# Nanobody substitutions against a HigA family antidote protein

The target is a HigA family addiction module antidote protein from Pseudidiomarina.

Target sequence: MTKQFKPTIKRRIRHPGEIFKQQFIVRYNLKIQDAANKLHINRVQLSRFLNGHDAVTVTLARKLEVATNVSAEYWLNRQARFNLHEAQRQQHEVQAESLFG

Starting nanobody, numbered sequentially: EVQLVESGGGLVEAGGSLRLSCVASGLTSSIGAMAWFRQVPGQEREFVSHIILRAGWTYYADSVKGRFTISRDNAKNAMYLQMNELKPDDTAVYYCAAQRVGAGGLLIPSGYAFWGQGTQVTVSS

The two are predicted to dock like this:
Amino acid sequence: MTKQFKPTIKRRIRHPGEIFKQQFIVRYNLKIQDAANKLHINRVQLSRFLNGHDAVTVTLARKLEVATNVSAEYWLNRQARFNLHEAQRQQHEVQAESLFG
Amino acid sequence: EVQLVESGGGLVEAGGSLRLSCVASGLTSSIGAMAWFRQVPGQEREFVSHIILRAGWTYYADSVKGRFTISRDNAKNAMYLQMNELKPDDTAVYYCAAQRVGAGGLLIPSGYAFWGQGTQVTVSS
């Protein structure tokens, strides 16, 4: 059952990888390998994250907090918002029924 | 609680150098980043430089890049700002600021919970 009224998407919701790329990699002029070294992840993992191919895990969020001083909760919340926004863009319907009839 | 005390300000001729110090005390393990801001009377505080304590990443406002260097001495809980090639436009009160672990907002005063009293830097022409 679909909602009678769907939220209007007014602005683009960025993947947390794009936020990290813009606010840290680009702003600080960091080399990808140097950032990967600081995060203790390999370059391939970082590249996939920057391009929006991999979701933020709890482990990655904690590493991002150490490197950026932006909380792990922020990174995880941005991922959740991105995921919900993408589901709305793709018009994925969910099947569920009210617990109350 | 965290306390910050700046020192090292003063009067210097244009082209000269000064080194500012900021000593942190109290619950210093709660600090994730430290920064320098400056303020001319009647204007808002302007970002100068920051250092992210765990990662060691530093950043500078364009107006000071290449002339100022931020550094830290973990053993002394101290942060420094080496200011070279000083210009009259650098005249301001300089503030040390500290950001809680996880707070974010590295370039804006509202991201910083703890502030020193300020130290005056005056650059004469």

Every structure here is computed, and every effect comes from comparing predicted interfaces rather than from measurement.

## The CDR loops around target K38 and N69

The first candidate carries G32R+A55V+Y59L, with the starting nanobody as the reference. G32 in CDR1 grazes target N69. In CDR2, A55 rests on target A67 and hydrogen-bonds through its backbone to K38, while Y59 lies against target R27 and Y28. The combination is predicted to destabilize the complex severely. No reliable pose emerges, and the loss cannot be assigned to any one substitution.

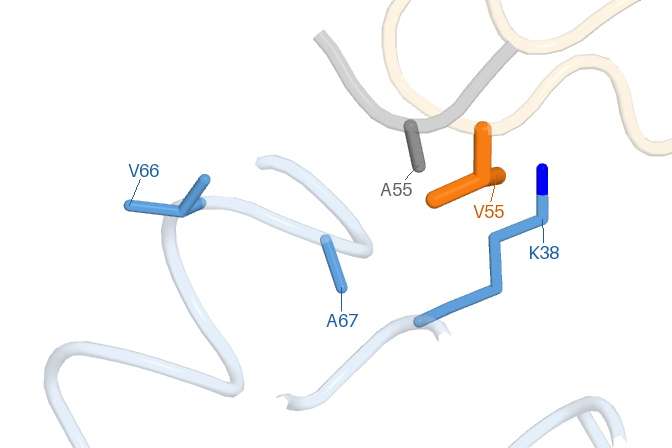
A55V beside target K38, V66 and A67, with the old side chain gray, the new one orange and target residues blue. In every panel, a dashed line is a polar contact in that particular model; the discussion ignores those that don't recur across predictions.

G32S alone adds a small polar side chain where glycine brushes target N69. This candidate is expected to be a much weaker binder, and its placement is uncertain. Glycine may permit a backbone shape or a close fit that even serine cannot match.

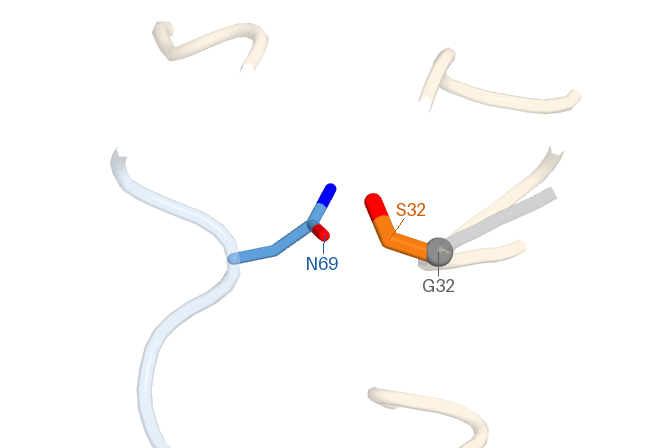
G32S overlaid on the reference pose, near target N69.

G102I alters a CDR3 glycine whose backbone hydrogen-bonds to target N69 and S71. A weaker binder is expected. I102 still bonds to both, and binder I52 and L106 gain packing on target F24. However, binder G104 loses its bond to N69, R54 its salt bridge to target E65, and I52 its packing on target A67. The added bulk probably shifts how the loops sit.

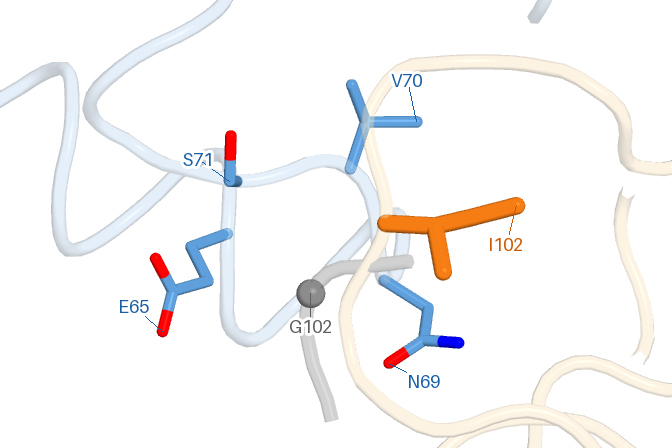
G102I with target E65, N69, V70 and S71.

A55K puts a long, positive side chain where alanine meets target A67 and K38. The prediction is a strongly destabilized complex, with no dependable pose. Crowding, or repulsion from target K38, could be responsible.

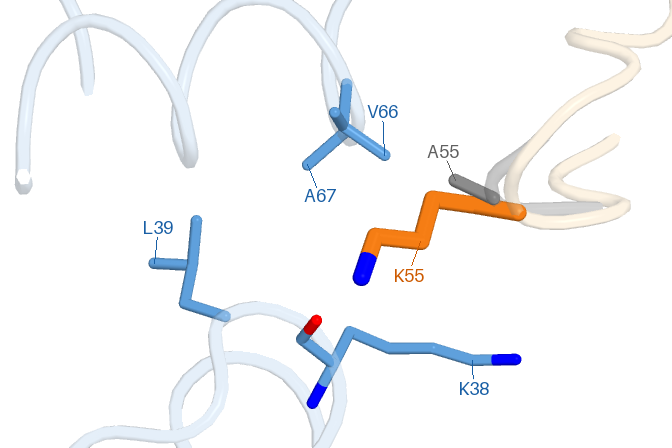
A55K overlaid on the reference pose, among target K38, L39, V66 and A67.

G32H places a ring at the CDR1 glycine skimming target N69. It is expected to be a far weaker binder and cannot be positioned with confidence. Since serine fares similarly, the difficulty seems to be having a side chain here at all.

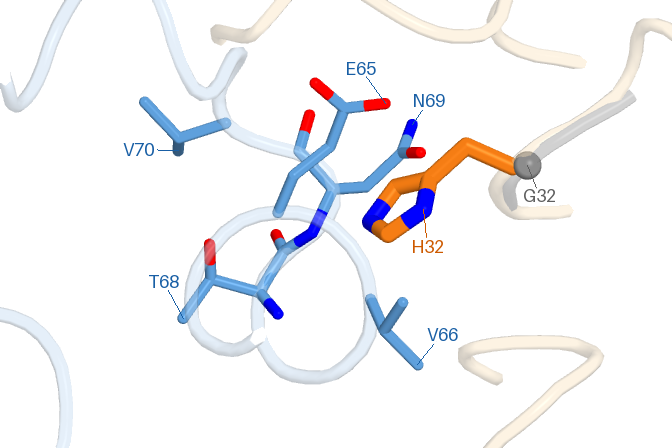
G32H overlaid on the reference pose, near target T68, N69 and V70.

L107I reshapes a CDR3 side chain that rests against target R27. Predicted stability is essentially unchanged. I107 only grazes R27, and binder I52 comes away from target A67, suggesting that neither contact is decisive. The reference stays.

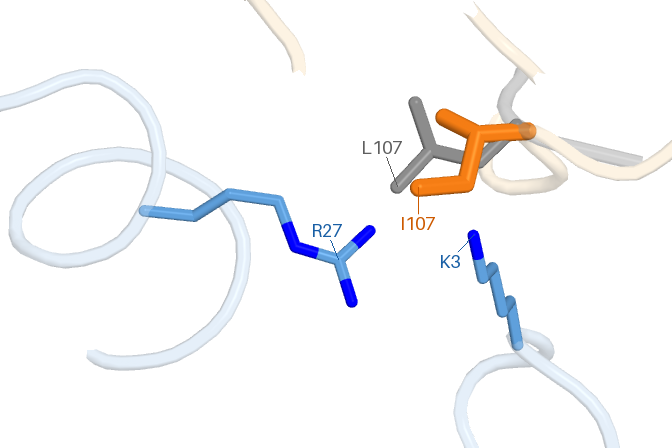
L107I with target K3 and R27.

G102L returns to the glycine that bonds to target N69 and S71. Leucine is predicted to destabilize the complex greatly, leaving no trustworthy pose. As with isoleucine, a bulky group may disturb the close approach of the backbones.

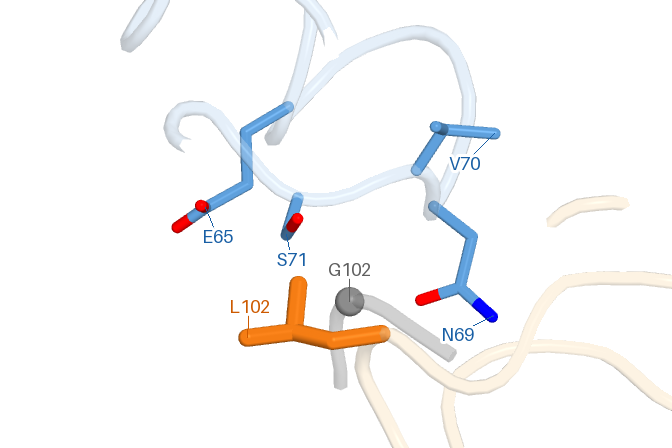
G102L beside target E65, N69, V70 and S71.

## CDR2 against the target helix at E65 to A67

R54S shortens an arginine that forms a salt bridge with target E65 and leans on V66. This candidate is expected to be a stronger binder and becomes the reference. S54 gives up the salt bridge but still packs on V66 and hydrogen-bonds to its backbone. Elsewhere, binder I52 trades target A67 for Y28, L106 reaches target F24, and L107 eases off target R27. A compact residue may seat the loop better than a long, flexible one.

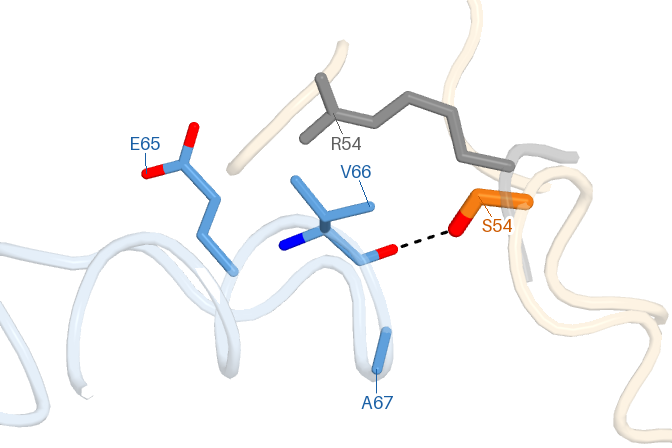
R54S with target E65, V66 and A67.

A55S adds a hydroxyl to the alanine that contacts target A67 and K38. It is predicted to stabilize the complex, so the reference now carries R54S+A55S. S55 keeps both contacts and adds a hydrogen bond to the A67 backbone, although binder I52 loses its packing on target Y28. Serine is apparently small enough to fit while supplying a polar partner.

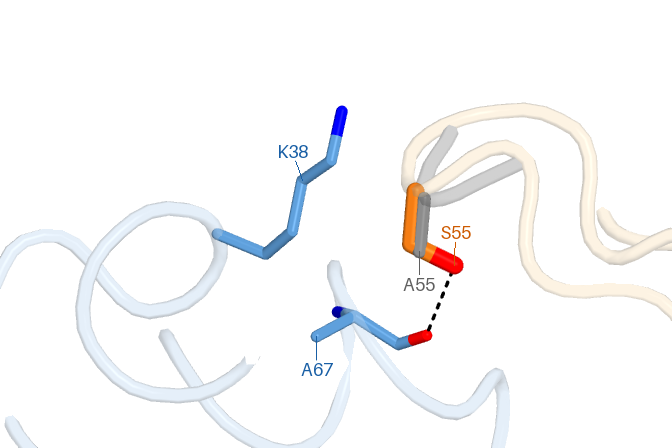
A55S with target K38 and A67.

## CDR3 and its neighbors, from target F24 to S71

V101I enlarges a CDR3 residue that only skims target E65 and N69. Binding is expected to stay about the same, and the substitution is not kept. Isoleucine makes equally faint contact, so its extra carbon seems to find nothing useful.

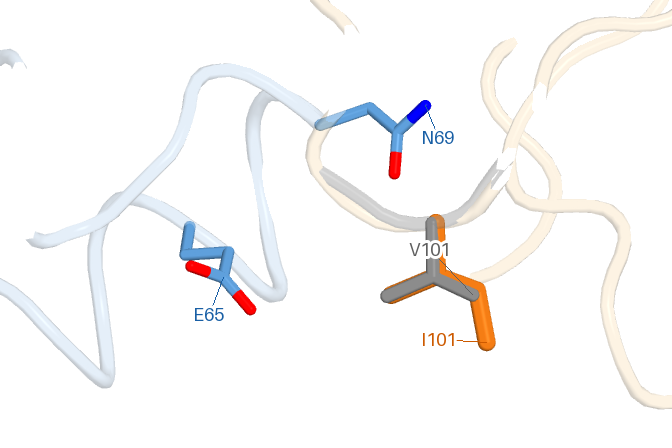
V101I near target E65 and N69.

The next candidate is H50L+R100D+L106Y. Binder H50 packs against target Y28 and hydrogen-bonds to it, the R100 backbone bonds to target N69, and L106 touches target F24. A much weaker binder is expected, with no convincing pose. Leucine cannot reproduce the histidine's hydrogen bond, but the charge reversal or the tyrosine could matter as much.

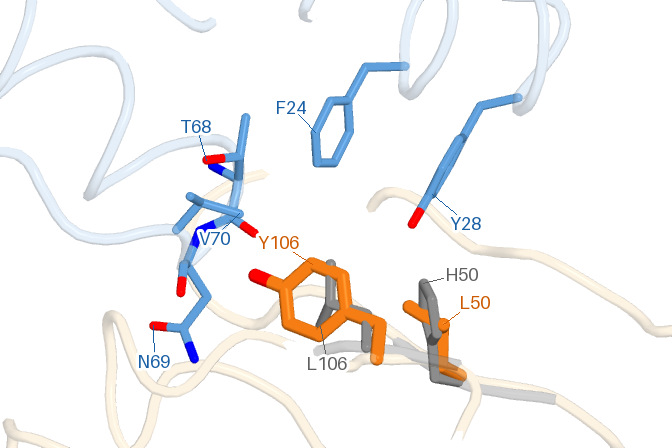
L106Y and H50L overlaid on the reference pose, with target F24, Y28, T68 and N69.

L106W offers a large ring in place of the leucine on target F24. It is predicted to leave stability about where it was and is not adopted. W106 holds no consistent target contact, while binder I52 regains target Y28. Packing at position 106 looks dispensable.

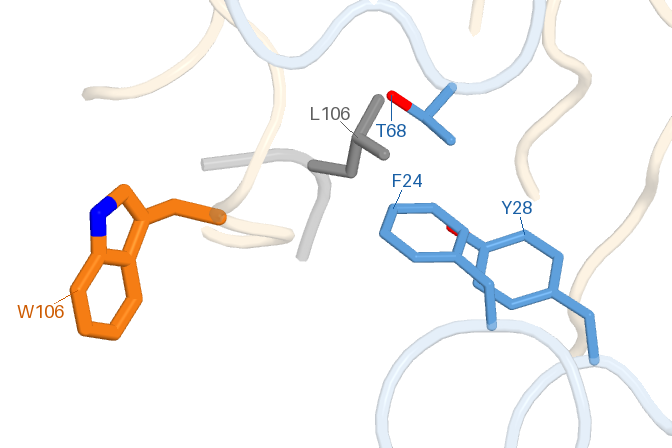
L106W with target F24, Y28 and T68.

S55Y+Y59D+G104V changes the serine bonded to target K38 and A67, the tyrosine lying on target R27 and Y28, and a glycine bonded to the target N69 backbone. Together they are predicted to destabilize the complex sharply, and the pose is unresolved. Crowding at 55 or 104 and loss of the ring at 59 are all plausible causes.

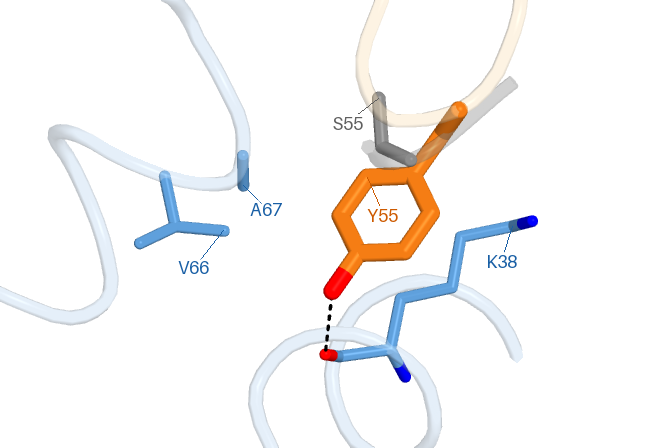
S55Y beside target K38, V66 and A67.

## CDR1 and CDR3 at the target's N69 loop

G32R now appears alone, replacing the glycine at the edge of target N69. The candidate is expected to be a far weaker binder. R32 does pack on N69, but binder H50 loses its packing on target Y28 and G102 its backbone bond to target S71. The arginine seems to make its contact at the expense of the surrounding fit.

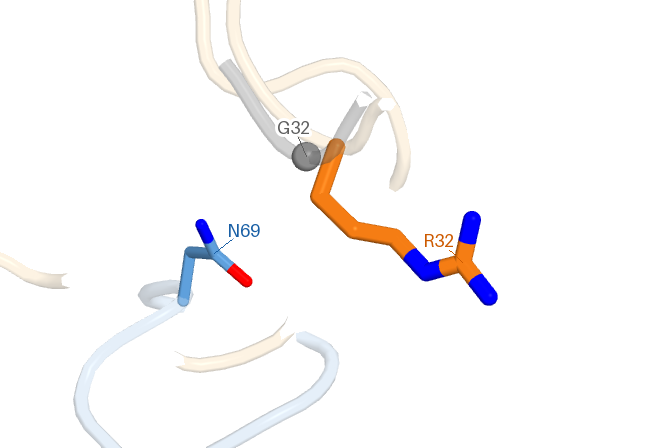
G32R with target N69.

In T58W+G102T+A103L, the old binder residues are a threonine grazing target Y28, a glycine bonded to target N69 and S71, and an alanine bonded to the N69 backbone. This set is predicted to destabilize the complex. W58 stays peripheral. T102 keeps its backbone partners and packs on target V70, L103 reaches target Y74, and binder V101 settles against target E65 and S71. Yet positions 103 and 104 both lose their bonds to N69, which the new packing apparently cannot repay.

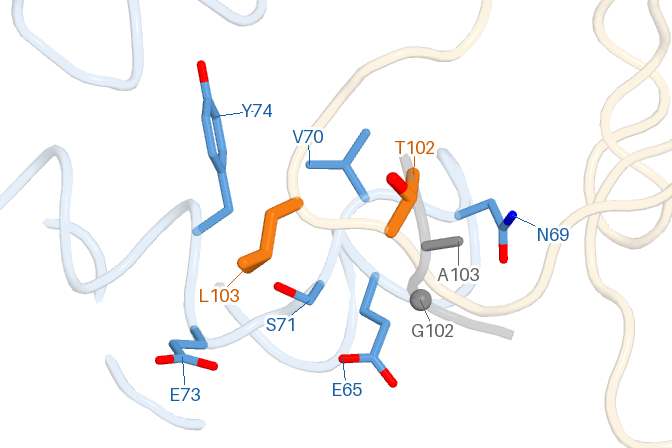
G102T and A103L with target N69, V70, S71 and Y74.

## CDR2 and CDR3 between target Y28 and the V66 to N69 stretch

I52W+Q99S+G102K replaces an isoleucine resting on target T68, a glutamine hydrogen-bonded to target N69, and the glycine bonded to N69 and S71. A far weaker binder is expected, without a credible pose. The result fits the other replacements of G102, though a bulkier residue at 52 or a shorter one at 99 may contribute.

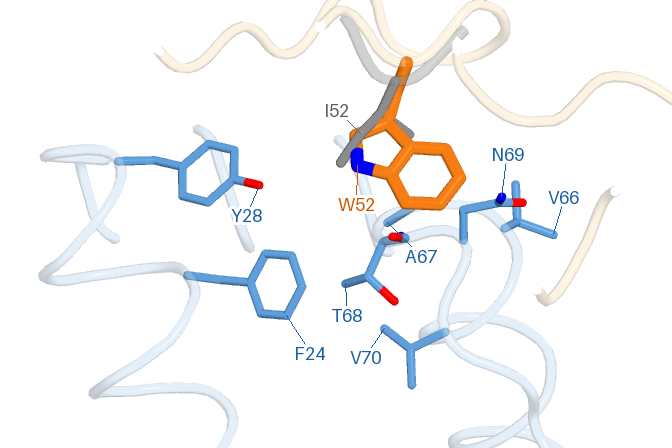
I52W overlaid on the reference pose, among target F24, Y28, A67 and T68.

S54A+T58V+L107F alters the serine that packs on target V66 and bonds to its backbone, the threonine skimming target Y28, and the leucine beside target R27. The trio is predicted to stabilize the complex greatly and becomes the reference. A54 keeps the V66 packing without the hydrogen bond, and V58 still only brushes Y28. F107 lies against both R27 and Y28, while binder S55 gains packing on target K38. The broader aromatic contact is a plausible contributor, but no candidate isolates it.

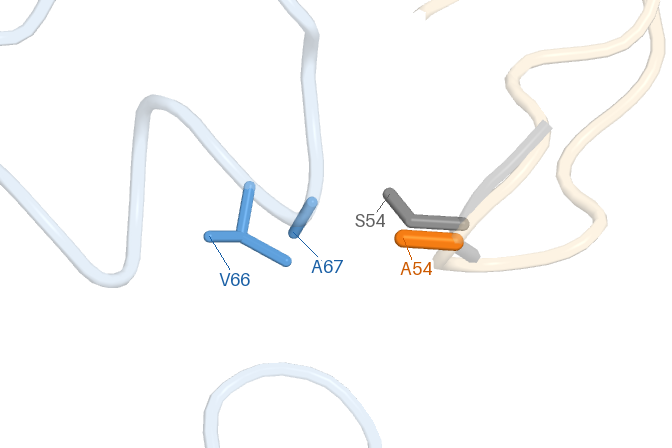
S54A with target V66 and A67.

## The whole interface

The best design differs from the start by R54A+A55S+T58V+L107F. Its interface is modelled with confidence, and it is expected to be a much stronger binder than the starting nanobody.

Final sequence: EVQLVESGGGLVEAGGSLRLSCVASGLTSSIGAMAWFRQVPGQEREFVSHIILASGWVYYADSVKGRFTISRDNAKNAMYLQMNELKPDDTAVYYCAAQRVGAGGLFIPSGYAFWGQGTQVTVSS

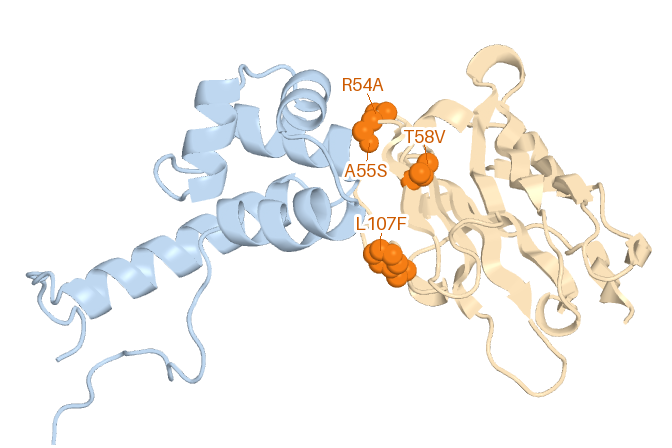
The final complex, with the target pale blue, the binder pale orange and side chains that differ from the start as orange spheres.

The predictions favor small residues against the target helix at V66 and A67: alanine or serine at binder position 54, and serine at 55. The salt bridge to target E65 appears unnecessary.

Aromatic residues cover the surface around target Y28. Binder H50 hydrogen-bonds to it, Y59 and F107 pack on both R27 and Y28, and W57, never varied, spans target F20, F24, Y28, L30, A35, K38 and A67. Binder I52 adds nonpolar contact with target T68.

At target N69, the predictions favor keeping the hydrogen bonds from binder Q99 and the backbones of R100, G102, A103 and G104. They argue against replacing G32 or G102, placing a long, charged residue at 55, or trading backbone bonds for side-chain packing. Extra bulk at 101 or 106 brings no predicted gain.